A minibinder against a Rieske domain-containing protein from Mytilus

The surface that the binder covers on this Mytilus Rieske domain-containing protein is made of β-strands and neighbouring loops, with aromatic, aliphatic and polar side chains. The binder, 64 residues long, meets it mainly with a strand and a helix. All structures and binding outcomes here come from computational prediction, not from measurement.

Target sequence: MEVFACKITDLEGDRKRLKIDNHDVIILRHKGIFYALDSFCYHAGGPLYKGDIEDIGSHSCIVCPWHRYKVTLQTGENFYQSIDPYNTKKAPVWTCGGVKQRTHQVIIKDEDIYLKLSPCSGDLDSDH

Starting binder: QLLGFEIEPDVYEKDGRFYGPLKPIVYYLNKNGKFRAHPVEMNLPPGMTKEEIREILKVVYAQQ

Predicted complex (target, then binder):
């Protein structure tokens, strides 16, 4: 079920944090695309909604200011680097740690932003 | 160029040696002089010192 969130013009600096139906969410626009994620980082509950946006290859991520954990805007997948400590000549590899952060579907109707909320079922790290 | 790193306070440490999974947060300047920071997964043997960890990260992030 779609729920009205806000108008596009309500975004300040391409962002709006709000509470809808017991969800605390950040809505953001990046490169013309709208995204919605739970506001608090899956790792330690840091203020993900304040995070910078970084592009890593084809992925756009929001970065928690507490521990620099990165989650993709589209899917809530965690990205980090892995290294081989026994072979320091090998370059670090960007690694996907799977979906960790709850995201919500954004639906634009004219000037209005609607969300199709993903229920907090407890199956994602960000649900805790 | 490695600028520093943090080990989270919940990682077990005894006598200056770390035990258990390490995912330190690294801070460095890349080859273009741009600041970068992120977690780094390492599969270290148990009982490494912070200085031993620093030397590994220093070499790895000198090349980035």
């Amino acid at each position: 079920m779609e729920v009205f969130a806000c108008k596009i013009t309500d975004l300040e600096g391409d962002r709006k944090r709000l509470k809808i139906d017991n969800h605390d969410v950040i809505i953001l626009r990046h490169k013309g695309i709208f995204y919605a994620l739970d506001s608090f980082c899956y790792h330690a509950g840091g203020p993900l909604y304040k995070g910078d946006i970084e592009d890593i290859g084809s992925h756009s991520c929001i970065v928690c200011p507490w521990h620099r954990y990165k989650v993709t805007l589209q899917t809530g997948e965690n990205f980090y680097q892995s290294i081989d400590p026994y072979n320091t000549k090998k370059a670090p590899v960007w690694t996907c740690g799977g979906v960790k952060q709850r995201t919500h579907q954004v639906i634009i109707k004219d000037e209005d932003i609607y969300l199709k909320l993903s229920p907090c079922s407890g199956d994602l790290d960000s649900d805790h | 160029q490695l600028l520093g790193f943090e080990i989270e306070p919940d990682v077990y440490e005894k006598d200056g040696r770390f035990y258990g999974p390490l995912k330190p947060i690294v801070y460095y300047l890349n080859k273009n002089g741009k600041f970068r920071a992120h977690p780094v997964e390492m599969n270290l043997p148990p009982g490494m010192t912070k200085e031993e960890i620093r030397e590994i990260l220093k070499v790895v992030y000198a090349q980035q």

Each step makes one or more replacements in the parent, the best design up to that point.

The first step puts tryptophan in place of Leu57, a helix residue that only grazes the target's Ile83. Once it is introduced, the design is predicted to bind far more weakly. No reliable binding pose emerges, perhaps because the large indole disturbs the seating of the helix.

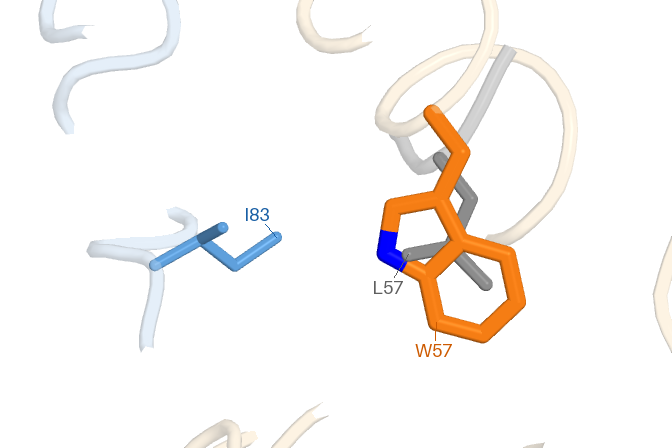
Tryptophan in place of Leu57 near Ile83, with the old side chain gray, the new one orange and target residues blue. These views use one predicted model apiece and draw its polar contacts as dashes; the text goes by what most predictions agree on, which may be fewer bonds.

Next comes tyrosine in place of Ala37, which lies in the binder's third strand, rests on the target's Arg68 and hydrogen-bonds through its backbone to Lys70. The predicted outcome is a loss of affinity. Tyr37 still touches Arg68, but its backbone bond moves to that residue, and the binder's Glu8 and His38 lose their bonds to the target's His43 and Gln81. The ring probably displaces the strand.

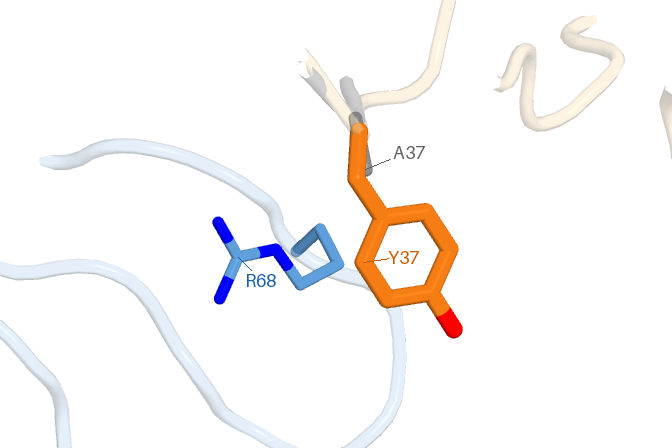
Tyrosine in place of Ala37, with the target's Arg68.

Farther along that strand, proline goes in place of Glu41, which pairs backbone to backbone with the target's Gln81 and Ile83, lies against Tyr80 and Ser82, and hydrogen-bonds to Ser82. Compared with the parent, the variant ranks far lower for predicted binding. It has no dependable pose. Proline lacks an amide hydrogen, so it likely breaks the strand pairing.

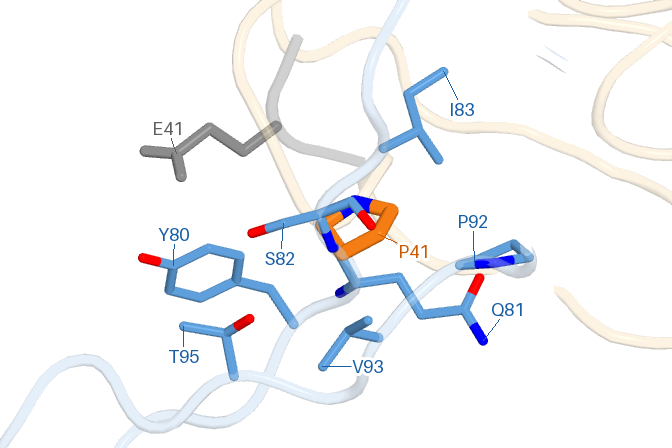
Proline in place of Glu41, laid onto the parent's pose beside the target's Tyr80, Gln81, Ser82 and Ile83.

Valine is then tried in place of Lys23, a loop residue lying against the target's Tyr80. For this variant, the computed affinity declines. Val23 only brushes Tyr69, and the binder's contacts with Ser82 and Tyr86 loosen. Valine seems too short to reach the ring that lysine's long chain touches.

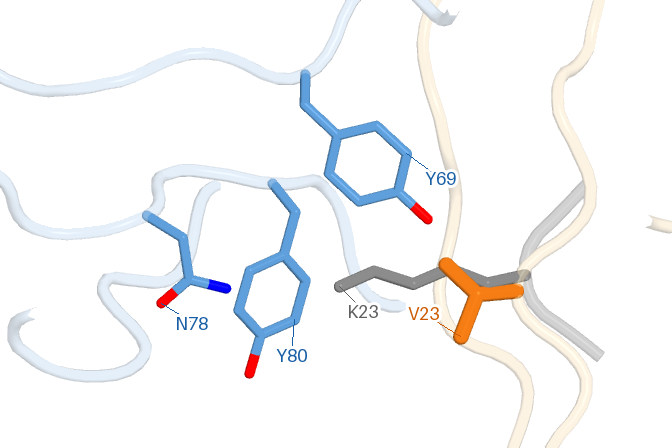
Valine in place of Lys23, near the target's Tyr69 and Tyr80.

The following step combines serine in place of Glu41, the strand-pairing residue, with tryptophan in place of Ile56, which rests on the target's Pro85 from the helix. With both introduced, the design is expected to be a much weaker binder. No trustworthy pose is found. Lost packing on Tyr80 or crowding near Pro85 could be responsible.

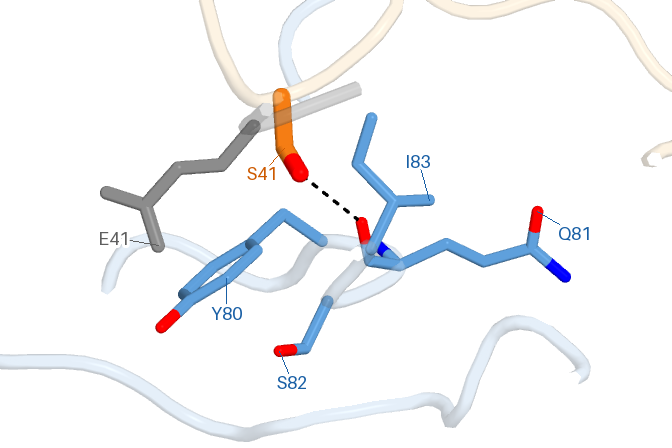
Serine in place of Glu41, with the target's Tyr80, Gln81, Ser82 and Ile83.

Another pair puts threonine in place of Ile25, which touches the target's His67, and isoleucine in place of Val60, which sits among its Ile83, Thr88 and Pro92. The prediction is a large loss of affinity. The complex is too uncertain to yield contacts, and this step alone cannot assign the blame.

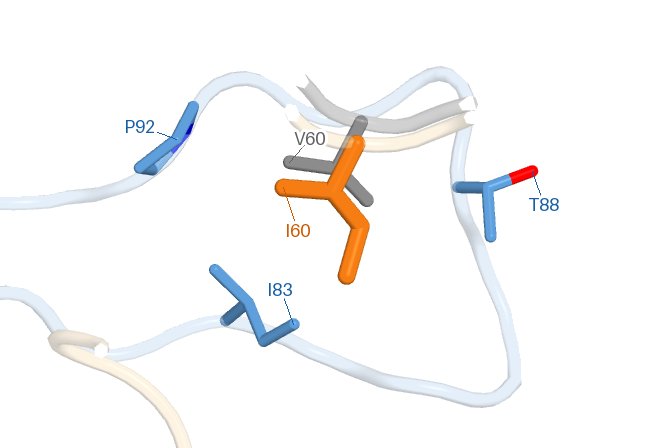
Isoleucine in place of Val60, laid onto the parent's pose among the target's Ile83, Thr88 and Pro92.

Leucine now goes in place of Ala37, beside the target's Arg68 and Lys70. Against the parent, this variant ranks far lower for modelled binding. It finds no reliable pose. Both larger residues tried here do worse than alanine, suggesting limited room, although size does not explain why leucine fares worse than tyrosine.

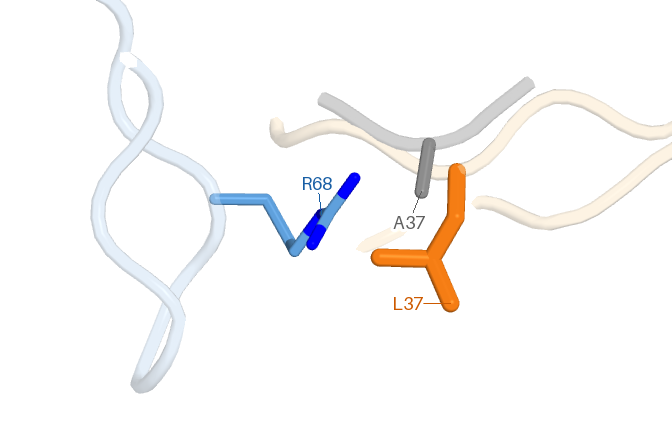
Leucine in place of Ala37, with the target's Arg68.

Tyrosine is tried in place of Ile56, the helix's contact with the target's Pro85. For this variant, predicted affinity falls sharply. No credible pose remains. An aromatic ring apparently fits poorly here, which could also account for the result with tryptophan.

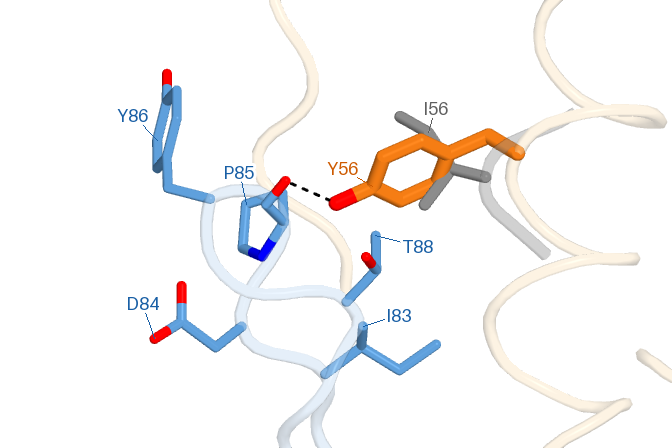
Tyrosine in place of Ile56, beside the target's Ile83, Pro85 and Thr88.

At the binder's C-terminus, leucine goes in place of Gln64, which leans on the target's Pro92. Once it is introduced, the binder is predicted to be weaker. Leu64 keeps that contact and the binder's Glu41 gains a hydrogen bond to Tyr80, so the contacts do not explain the decline.

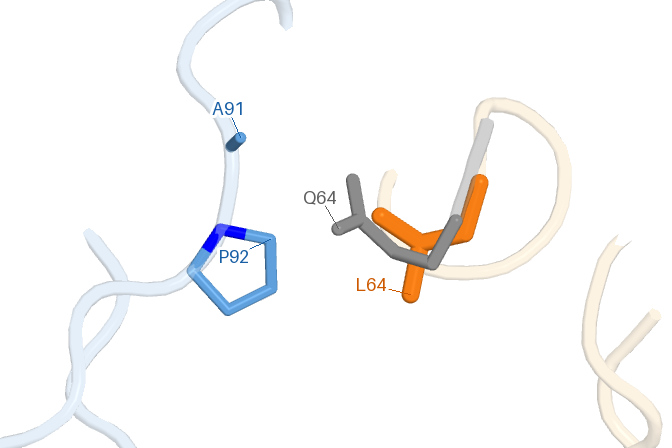
Leucine in place of Gln64, with the target's Ala91 and Pro92.

A combined step puts serine in place of His38, methionine in place of Val40 and phenylalanine in place of Gln64. His38 touches the target's Lys70, Gln81 and Trp94 and hydrogen-bonds to Gln81, while Val40 touches Gln81 and Ile83, and Gln64 touches Pro92. The computed outcome is a large loss of affinity. With no convincing pose, the replacements cannot be judged separately.

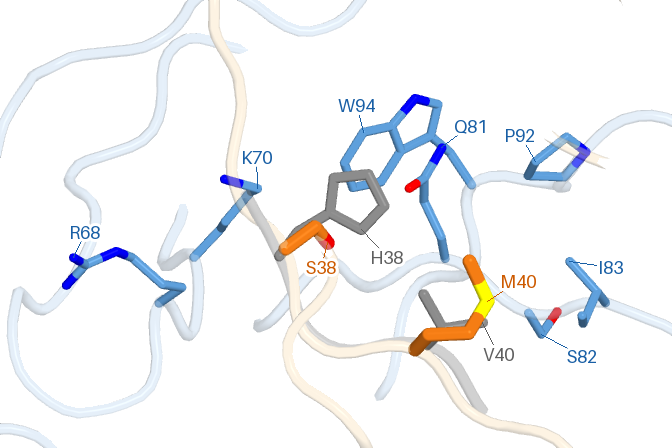
Serine in place of His38 and methionine in place of Val40, near the target's Lys70, Gln81, Ile83 and Trp94.

Asparagine then goes in place of His38, at that same junction of the target's Lys70, Gln81 and Trp94. Compared with the parent, the variant ranks higher for predicted binding and becomes the new parent. Asn38 keeps histidine's contacts, including the bond to Gln81. The binder's Tyr28 now also bonds to Gln81 and its Gln63 reaches Lys89, though Pro45 leaves Tyr86. A compact amide may preserve the polar interaction while letting its neighbours settle.

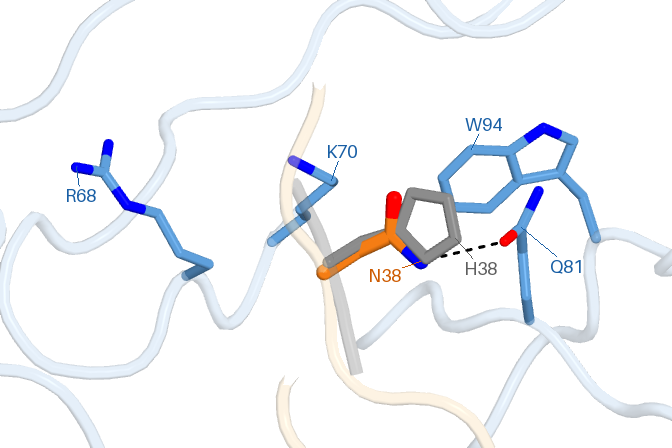
Asparagine in place of His38, with the target's Lys70, Gln81 and Trp94.

Arginine is tried in place of Gln63, which now rests on the target's Lys89. For this variant, the expected affinity holds about steady, and the parent is kept. Arg63 makes the same contact, which plausibly needs only a long side chain.

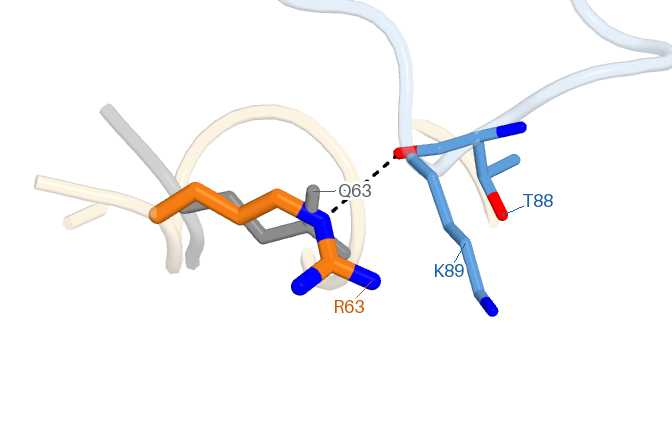
Arginine in place of Gln63, with the target's Thr88 and Lys89.

The next step puts threonine in place of Ile25, which in this parent touches the target's His67 and Arg68, and glutamate in place of Pro46, a loop residue with no steady target contact. Once both are introduced, the binder is predicted to be tighter, and both are carried forward. Thr25 hydrogen-bonds to the backbone of His67 and stays against Arg68, while Glu46 just grazes Tyr86. The binder's Pro39 and Met42 extend their packing, although its Lys23, Tyr28 and Asn38 give up contacts. The new bond may help, but neither replacement is isolated. Since threonine is acceptable here, suspicion for the earlier paired loss shifts to Ile60, though the parent has changed.

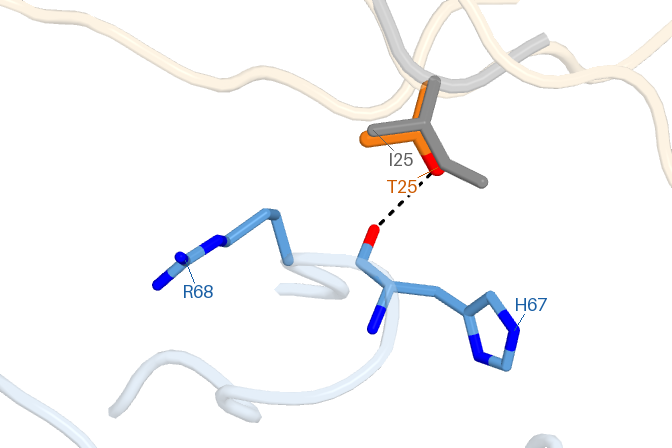
Threonine in place of Ile25, with the target's His67 and Arg68.

Aspartate in place of Asn30, valine in place of Ile53 and glutamate in place of Val59 are then tried together. Of the old residues, only Val59 steadily touches the target, at Thr88. The predicted outcome is a gain of affinity, and this variant becomes the parent. Glu59 keeps that packing and adds a hydrogen bond to Thr88, while Asp30 and Val53 make no lasting contact. The binder's Asn38 and Val60 regain Lys70 and Ile83, respectively. A carboxylate suits a threonine hydroxyl, making Glu59 a plausible but unproven cause.

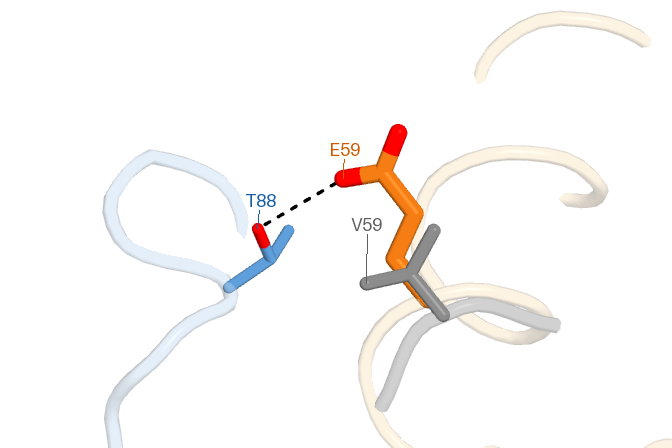
Glutamate in place of Val59, with the target's Thr88.

Glutamine goes in place of Pro39, together with leucine in place of Ile56. Pro39 lies against the target's Arg68, Tyr69, Lys70 and Tyr80 and pairs with the backbone of Gln81, while Ile56 touches Pro85 and Thr88. Against the parent, the variant ranks lower for computed binding. Gln39 keeps the pairing and bonds to the backbone of His67, but packs only on Tyr69. Leu56 loses Thr88, and the binder's Glu8 loses His43. The lost contacts probably outweigh the new ones.

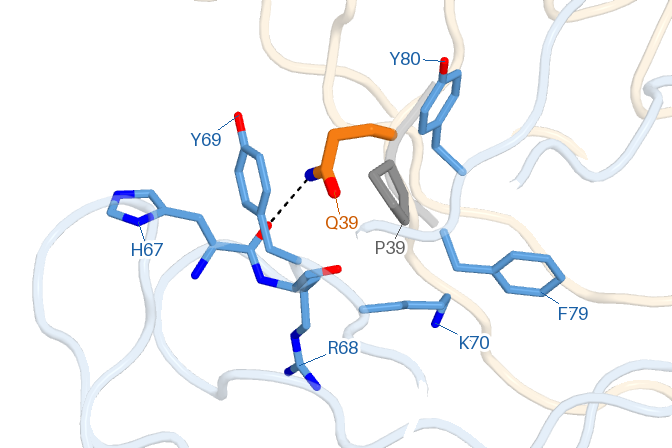
Glutamine in place of Pro39, among the target's His67, Arg68, Tyr69, Lys70 and Tyr80.

Glutamate is tried in place of Tyr61, a helix residue that hydrogen-bonds to the target's Gln81 and rests on Pro92. For this variant, predicted affinity drops steeply. Glu61 makes no steady contact, and the binder's Asn38 and Pro39 slip from Lys70 and Arg68, despite new bonds elsewhere to Tyr69. Glutamate likely lacks both the reach and the flat face of tyrosine.

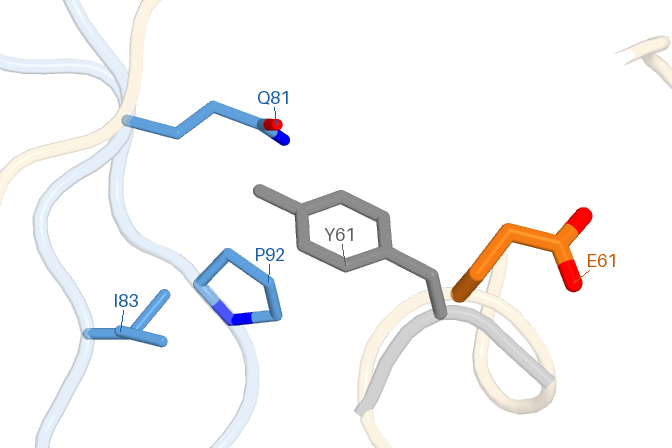
Glutamate in place of Tyr61, with the target's Gln81, Ile83 and Pro92.

The best design overall carries Thr25, Asp30, Asn38, Glu46, Val53 and Glu59. It is predicted to bind far better than the starting binder, with a confidently modelled interface.

Final binder: QLLGFEIEPDVYEKDGRFYGPLKPTVYYLDKNGKFRANPVEMNLPEGMTKEEVREILKEVYAQQ

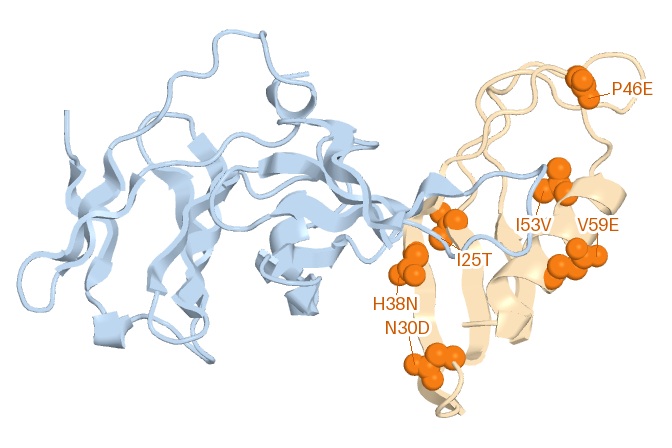
The final complex, with the target pale blue, the binder pale orange and side chains that differ from the start as orange spheres.

For this target, the predictions favor a binder strand, positions 37 to 41, that pairs with the backbone of Gln81 and Ile83. It wants a small residue at 37 against Arg68, a compact amide at 38 among Lys70, Gln81 and Trp94, and proline at 39 against Tyr69 and Tyr80. Position 41 needs a free backbone amide, so proline should be avoided there.

On the binder's helix, the predictions favor isoleucine at 56 against Pro85, valine at 60 among Ile83, Thr88 and Pro92, and tyrosine at 61 bridging Gln81 and Pro92. Hydrogen-bonding side chains at 25 and 59 appear to suit the target's His67 backbone and Thr88, though each is tested only in combination. Position 63 accepts glutamine or arginine. The replacements to avoid include larger residues at 37, aromatic rings at 56 or 57, glutamate at 61, valine at 23 and leucine at 64.